The target is EsxB, an ESAT-6-like protein from Actinomycetes. Its binding site is a long, mostly helical surface, rich in nonpolar side chains and dotted with polar ones.

Target sequence: MSDPNTITYQAGAIEHATGTLASASASLEQCKADLTNVNALLASHMGGQYHAAYQEAMLHIEQPLQHLAEVVGMHGQVLNSITADAMALDASLAAG

The starting design is a 74-residue minibinder with two helices: SEEEEKKDVNDEGDEKPEEIDEKLMKIEKKIKKIIADLSASAELLMEEASSSKGGSKSQKELLEKFKEELKEAF

A model of the two together, with the target as the first chain:
């Protein structure tokens, strides 16, 4: 009895987390696009002081961005696990 | 006229250094916001799993690892 209520309660949390993940994924793609744009602007200054001055700053942003892409994938795996439990319960009820 | 079109060449299409700094700062802010939102989501799921006692131990372990990876991202 508490298990059905617990699953229903987690369904609300799953919906919130799914929305947060979708928003995070969209923002991540925007960050990638913005960074590509900056890189293109720096390429226009090839060999200039802008290129050398911003090389370290670009790495400072690229490394967290790379880690964040991996973490987003991890969060999706956790949500997939939670969703699979919910779908298994639903399939069990349908089979009855 | 052609001289008016050459004004675009005078700008060289280049951004000033301060504008590049602002773009990078905005990107960093977006990354920090993503990390904060995902961290808050993970904490909500952890709280749900703990209070219900029905949460899987492996799901809790994955959420813990997820939170640790978020801290290491920055």
């Amino acid at each position: 009895m508490s298990d059905p209520n617990t699953i229903t309660y987690q369904a609300g949390a799953i919906e919130h987390a799914t929305g947060t993940l979708a928003s995070a994924s969209a923002s991540l793609e925007q960050c990638k696009a913005d960074l590509t744009n900056v890189n293109a602007l720096l390429a226009s200054h090839m060999g200039g002081q802008y290129h050398a001055a911003y090389q370290e700053a670009m790495l400072h942003i690229e490394q967290p961005l790379q880690h964040l892409a991996e973490v987003v994938g991890m969060h999706g795996q956790v949500l997939n696990s939670i969703t699979a439990d919910a779908m298994a319960l639903d399939a069990s009820l349908a089979a009855g | 006229s052609e001289e008016e079109e050459k004004k675009d060449v005078n700008d060289e299409g280049d951004e000033k250094p301060e504008e590049i700094d602002e773009k990078l700062m905005k990107i960093e802010k977006k990354i920090k916001k993503i990390i904060a939102d995902l961290s808050a989501s993970a904490e909500l799921l952890m709280e749900e799993a703990s209070s219900s006692k029905g949460g899987s131990k492996s799901q809790k372990e994955l959420l813990e690892k997820f939170k640790e990876e978020l801290k290491e991202a920055f």

All structures and binding changes here come from computational prediction, not experiment. Each design is compared with the reference, the best design so far.

## Design 1

Problem: What does Leu38Phe do in the binder's first helix?

Solution: The modelled interaction stays about the same. Leucine rests on the target's Ala24, while phenylalanine also reaches Thr20, Leu21, Val71, Val72 and His75. The ring fits, but wider contact alone brings no gain.

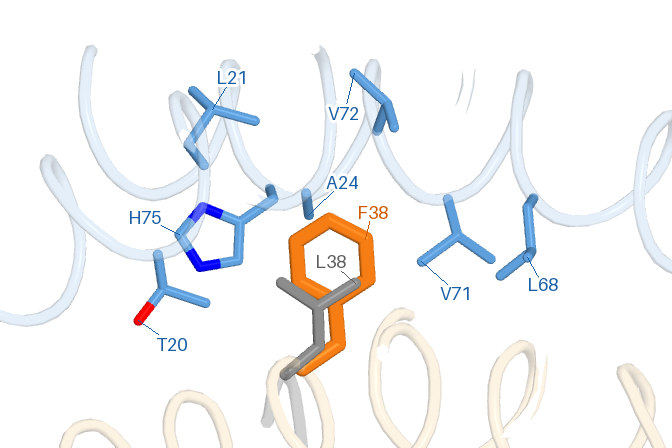
Leu38Phe (old side chain gray, new orange) among target residues (blue) including Thr20, Ala24 and His75. Dashes in these pictures mark polar contacts in a single prediction; the text goes by what most predictions agree on, which may be fewer bonds.

## Design 2

Problem: How does Leu44Lys, also in the first helix, fare?

Solution: It leaves the modelled interaction essentially unchanged. Both side chains only graze the target's His16, so the added charge probably matters little. A new backbone hydrogen bond from binder Glu69 to target His67 brings no net benefit.

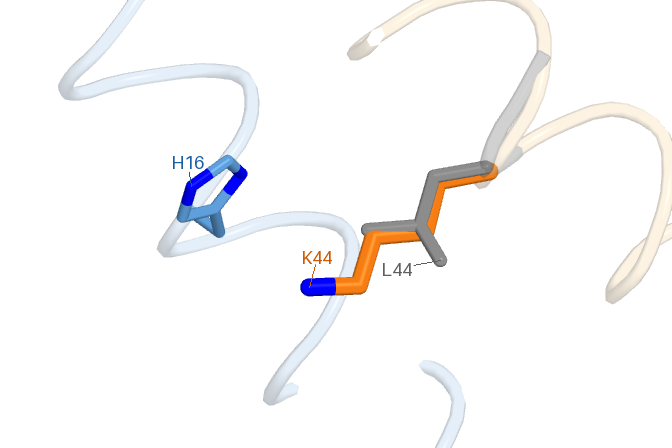
Leu44Lys beside target His16.

## Design 3

Problem: What follows from Lys16Phe, near the start of that helix?

Solution: The modelled interaction gets stronger. Lysine has no lasting target contact, whereas phenylalanine lies against the target's Leu41, Leu42, His45 and Tyr50. The ring probably helps by covering this largely nonpolar, aromatic patch. This design becomes the reference.

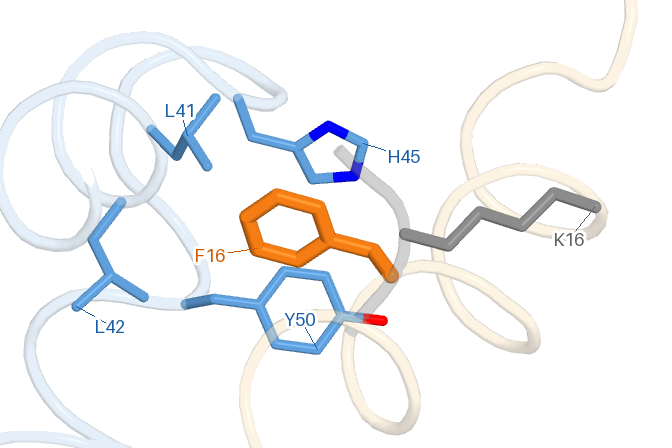
Lys16Phe with target Leu41, Leu42, His45 and Tyr50.

## Design 4

Problem: What does Ala73Val do in the binder's tail?

Solution: It strengthens the modelled interaction. Alanine touches the target's His67, while valine settles against Pro64 and Leu68, nonpolar partners that plausibly suit its branched hydrocarbon. The reference now carries both Phe16 and Val73.

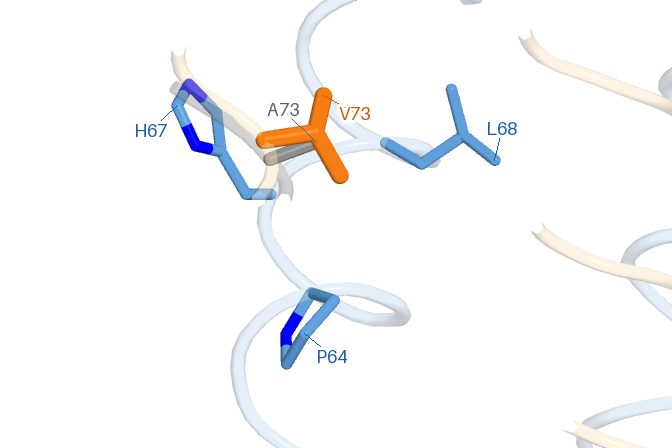
Ala73Val with target Pro64, His67 and Leu68.

## Design 5

Problem: Does Pro17Ala, early in the first helix, matter?

Solution: The modelled interaction hardly moves. Alanine gives up proline's contact with target Tyr50 but keeps the backbone hydrogen bond to Tyr54. The proline ring appears dispensable, perhaps because neighbouring Phe16 also covers Tyr50.

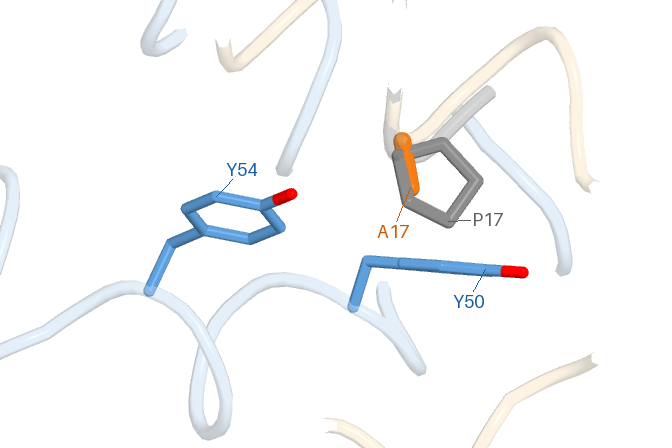
Pro17Ala beside target Tyr50 and Tyr54.

## Design 6

Problem: What comes of Glu19Tyr in the first helix?

Solution: No real change appears in the modelled interaction. Glutamate has no persistent partner, and tyrosine merely brushes target Leu41, probably burying too little surface to help.

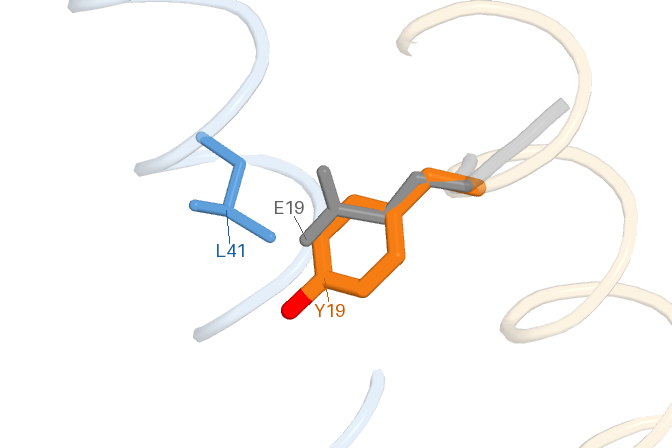
Glu19Tyr near target Leu41.

## Design 7

Problem: How does Ser52Lys, between the binder's helices, compare?

Solution: The modelled interaction holds level. Serine's hydrogen bond to target Gln10 gives way to lysine lying against that residue, and binder Glu48 loses contact with target Tyr9. Either these contacts count for little or the changes offset each other.

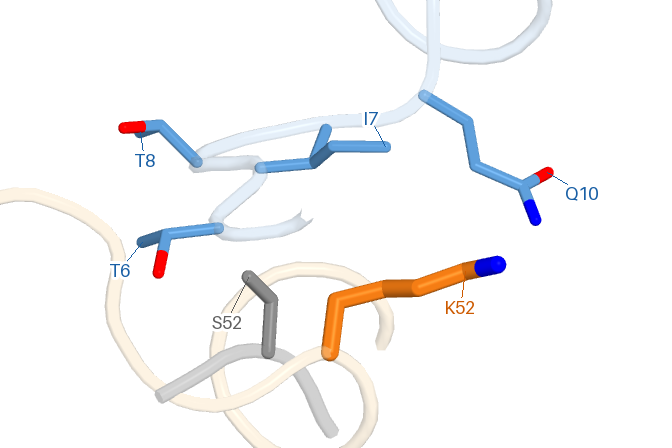
Ser52Lys with target Thr6, Ile7, Thr8 and Gln10.

## Design 8

Problem: What does Glu28Thr do midway along the first helix?

Solution: It makes little difference to the modelled interaction. Glutamate skims the target's His60 and threonine skims Ile61, so neither seems engaged enough to matter.

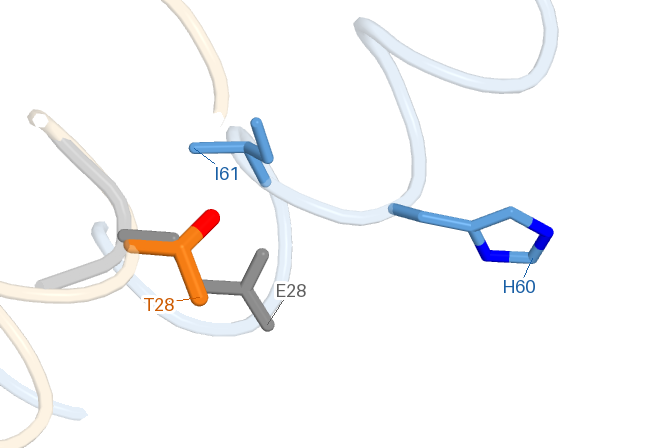
Glu28Thr near target His60 and Ile61.

## Design 9

Problem: What happens with Leu24Val, one turn earlier?

Solution: The modelled interaction gets weaker. Leucine spans the target's Val38, Tyr54 and Ile61, but the shorter valine reaches only Ile61. Binder Asp21 also loses its hydrogen bond to target Tyr54, and binder Ile27 its contact with target Cys31. Leucine's length probably fills this space and seats the surrounding helix, so it stays.

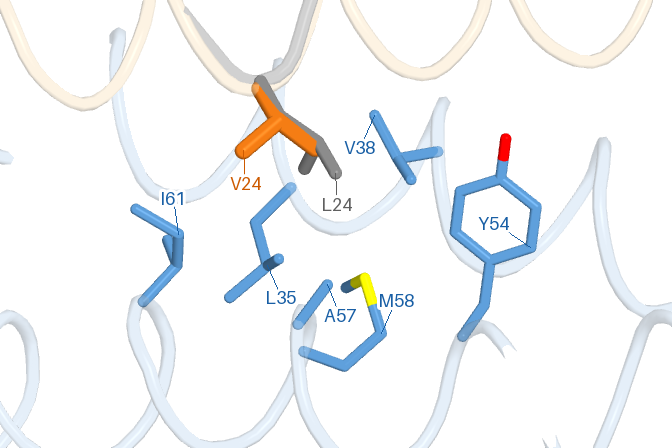
Leu24Val among target residues including Val38, Tyr54 and Ile61.

## Design 10

Problem: How does Ile31Met, in the middle of the first helix, fare?

Solution: The modelled interaction is much as before. Isoleucine contacts target Leu65, and the longer, flexible methionine adds Pro64 and Leu68. Binder Ile20 meanwhile loses target Leu42, which may cancel any benefit.

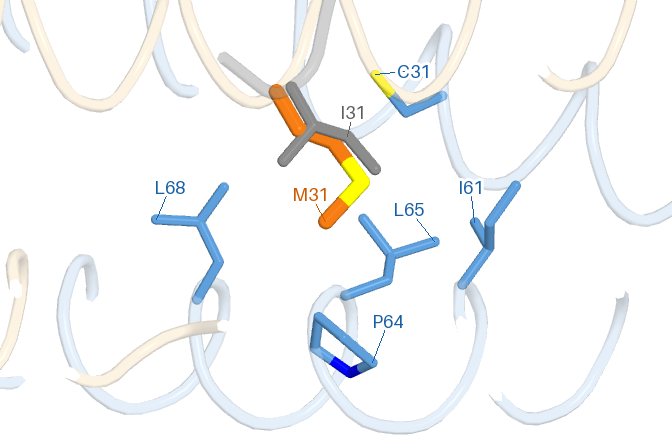
Ile31Met with target residues including Pro64, Leu65 and Leu68.

## Design 11

Problem: What about Ile31Leu at the same position?

Solution: This too leaves the modelled interaction about even. Leucine keeps target Leu65 and adds Cys31. The position seems to accept several similarly sized nonpolar side chains, and the reference retains isoleucine.

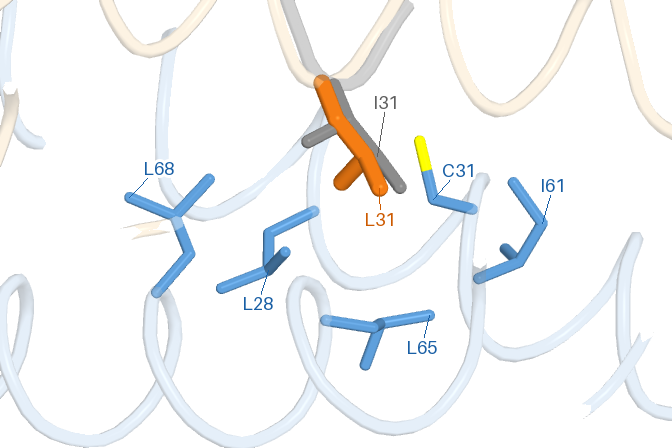
Ile31Leu with target residues including Cys31 and Leu65.

## Design 12

Problem: What does Ile31Met do together with Glu69Asp in the second helix?

Solution: The pair makes the modelled interaction stronger. Methionine again extends from target Leu65 to Pro64 and Leu68, aspartate touches target Val71 as glutamate does, and binder Leu38 gains target Thr20. Ile31Met alone is neutral, so Glu69Asp appears to contribute, but whether it needs methionine is untested, and the contacts do not explain its role. Both substitutions enter the reference.

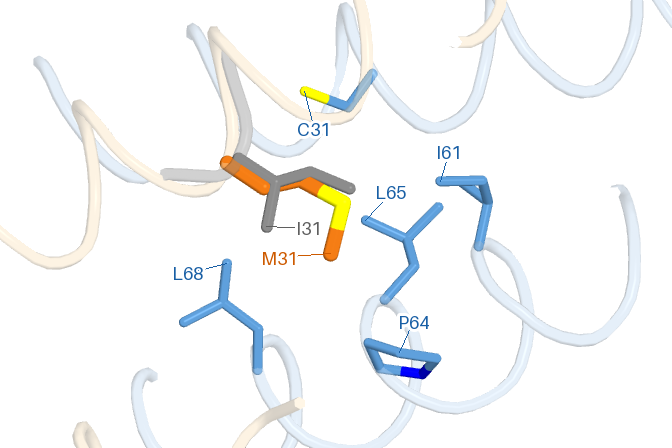
Ile31Met with target residues including Ile61, Pro64, Leu65 and Leu68.

## Design 13

Problem: What results from Gly13Gln, before the first helix, combined with Leu44Ile?

Solution: The modelled interaction is about equal to the reference's. Glutamine meets target Met46, where glycine has no stable contact. Isoleucine grazes target Ala13 as well as the His16 that leucine brushes. Both positions seem peripheral.

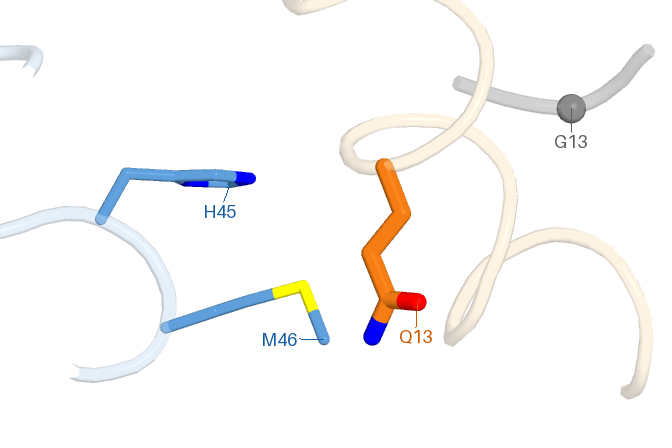
Gly13Gln near target His45 and Met46, with the old binder laid onto the new pose.

## Design 14

Problem: Does Asp21Asn, in the first helix, change anything?

Solution: The modelled interaction remains similar. Asparagine preserves the hydrogen bond to target Tyr54, though it no longer packs against that residue, and binder Ser52 picks up target Thr6. The negative charge seems unnecessary, as an amide can also bond to a tyrosine hydroxyl.

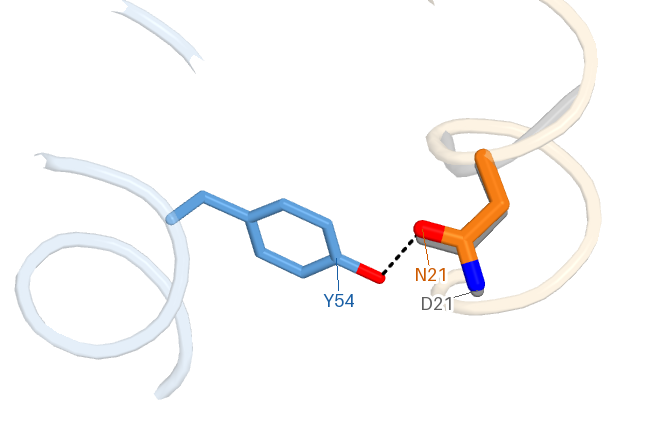
Asp21Asn beside target Tyr54.

## Design 15

Problem: How does Val73Tyr fare in the tail?

Solution: It weakens the modelled interaction. Tyrosine leaves the target's Pro64 and Leu68 for His67, the residue that alanine touches here. Other binder contacts shift too: Leu38 trades target Thr20 for His75, Asp69 trades Val71 for Met74, Leu63 gains Val78, and Glu72 loses its backbone hydrogen bond to His67. Tyrosine is probably too bulky for a spot that alanine underfills, and valine stays.

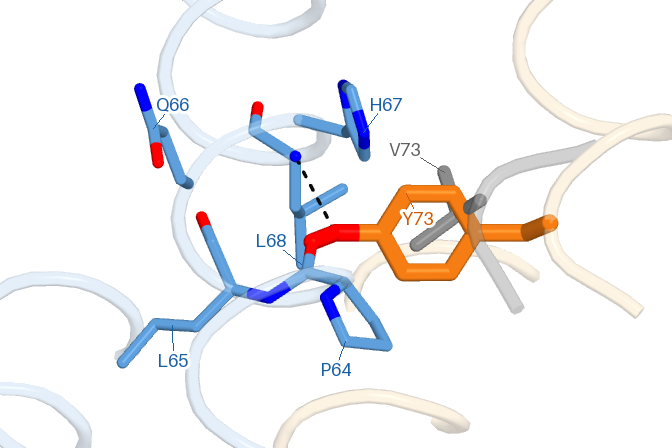
Val73Tyr with target residues including Pro64, His67 and Leu68.

## Design 16

Problem: What does Gly13Gln do alone?

Solution: The modelled interaction barely changes. Neither glycine nor glutamine holds a target contact, suggesting that the Met46 contact in design 13 is incidental.

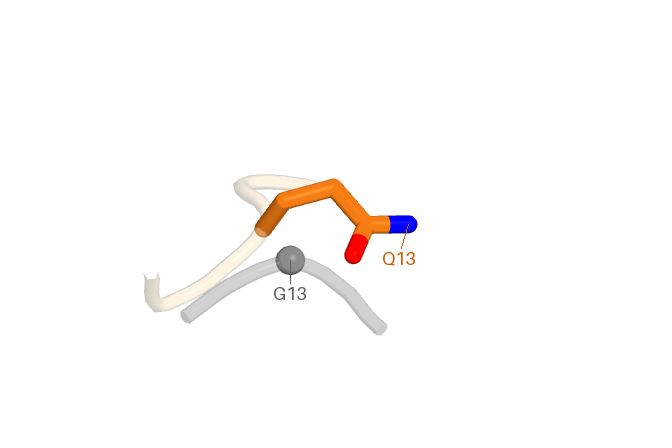
Gly13Gln, with no target residue close enough to draw.

## Design 17

Problem: What follows from Ser51Lys at the end of the first helix?

Solution: The modelled interaction is effectively unaltered. Neither side chain keeps contact with the target, so the new charge probably just faces solvent.

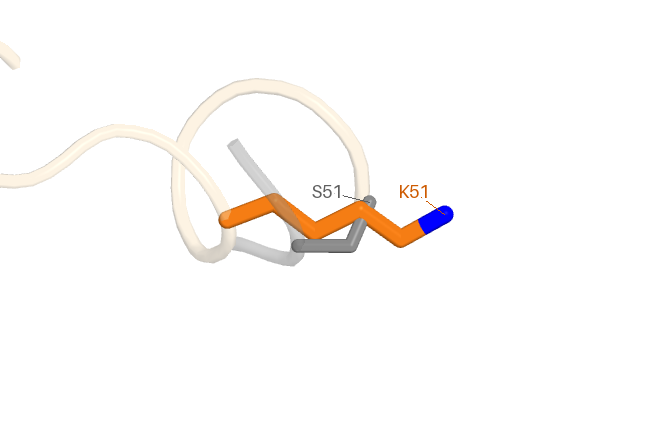
Ser51Lys, with no target residue near enough to show.

## What the target wants

The best overall is design 12, carrying Lys16Phe, Ile31Met, Glu69Asp and Ala73Val. Its modelled interaction is far stronger than the starting design's, and its interface is predicted with confidence.

Final sequence: SEEEEKKDVNDEGDEFPEEIDEKLMKIEKKMKKIIADLSASAELLMEEASSSKGGSKSQKELLEKFKEDLKEVF

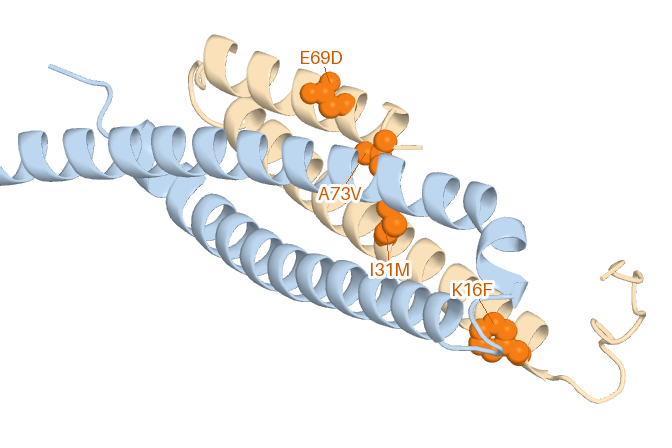
The final complex, with the target pale blue, the binder pale orange and side chains that differ from the start as orange spheres.

The predictions favor nonpolar side chains sized to their sites. On the binder, that means an aromatic ring at position 16 for the target's Leu41, Leu42, His45 and Tyr50, leucine at 24 for Val38 and Tyr54, and compact valine at 73 for Pro64 and Leu68. Methionine at 31 is favored when paired with aspartate at 69.

The binder's Ile20, Ile27, Ile34, Ile35, Leu38, Leu45, Leu62, Phe66 and Leu70 continue the nonpolar face, though of these only Leu38 is varied. Binder Lys30 forms a salt bridge with target Asp34, and either aspartate or asparagine at 21 hydrogen-bonds to target Tyr54.

The predictions disfavor shortening Leu24 to valine or enlarging Val73 to tyrosine, and show no gain from the substitutions tried at the peripheral positions 13, 19, 28, 44, 51 and 52.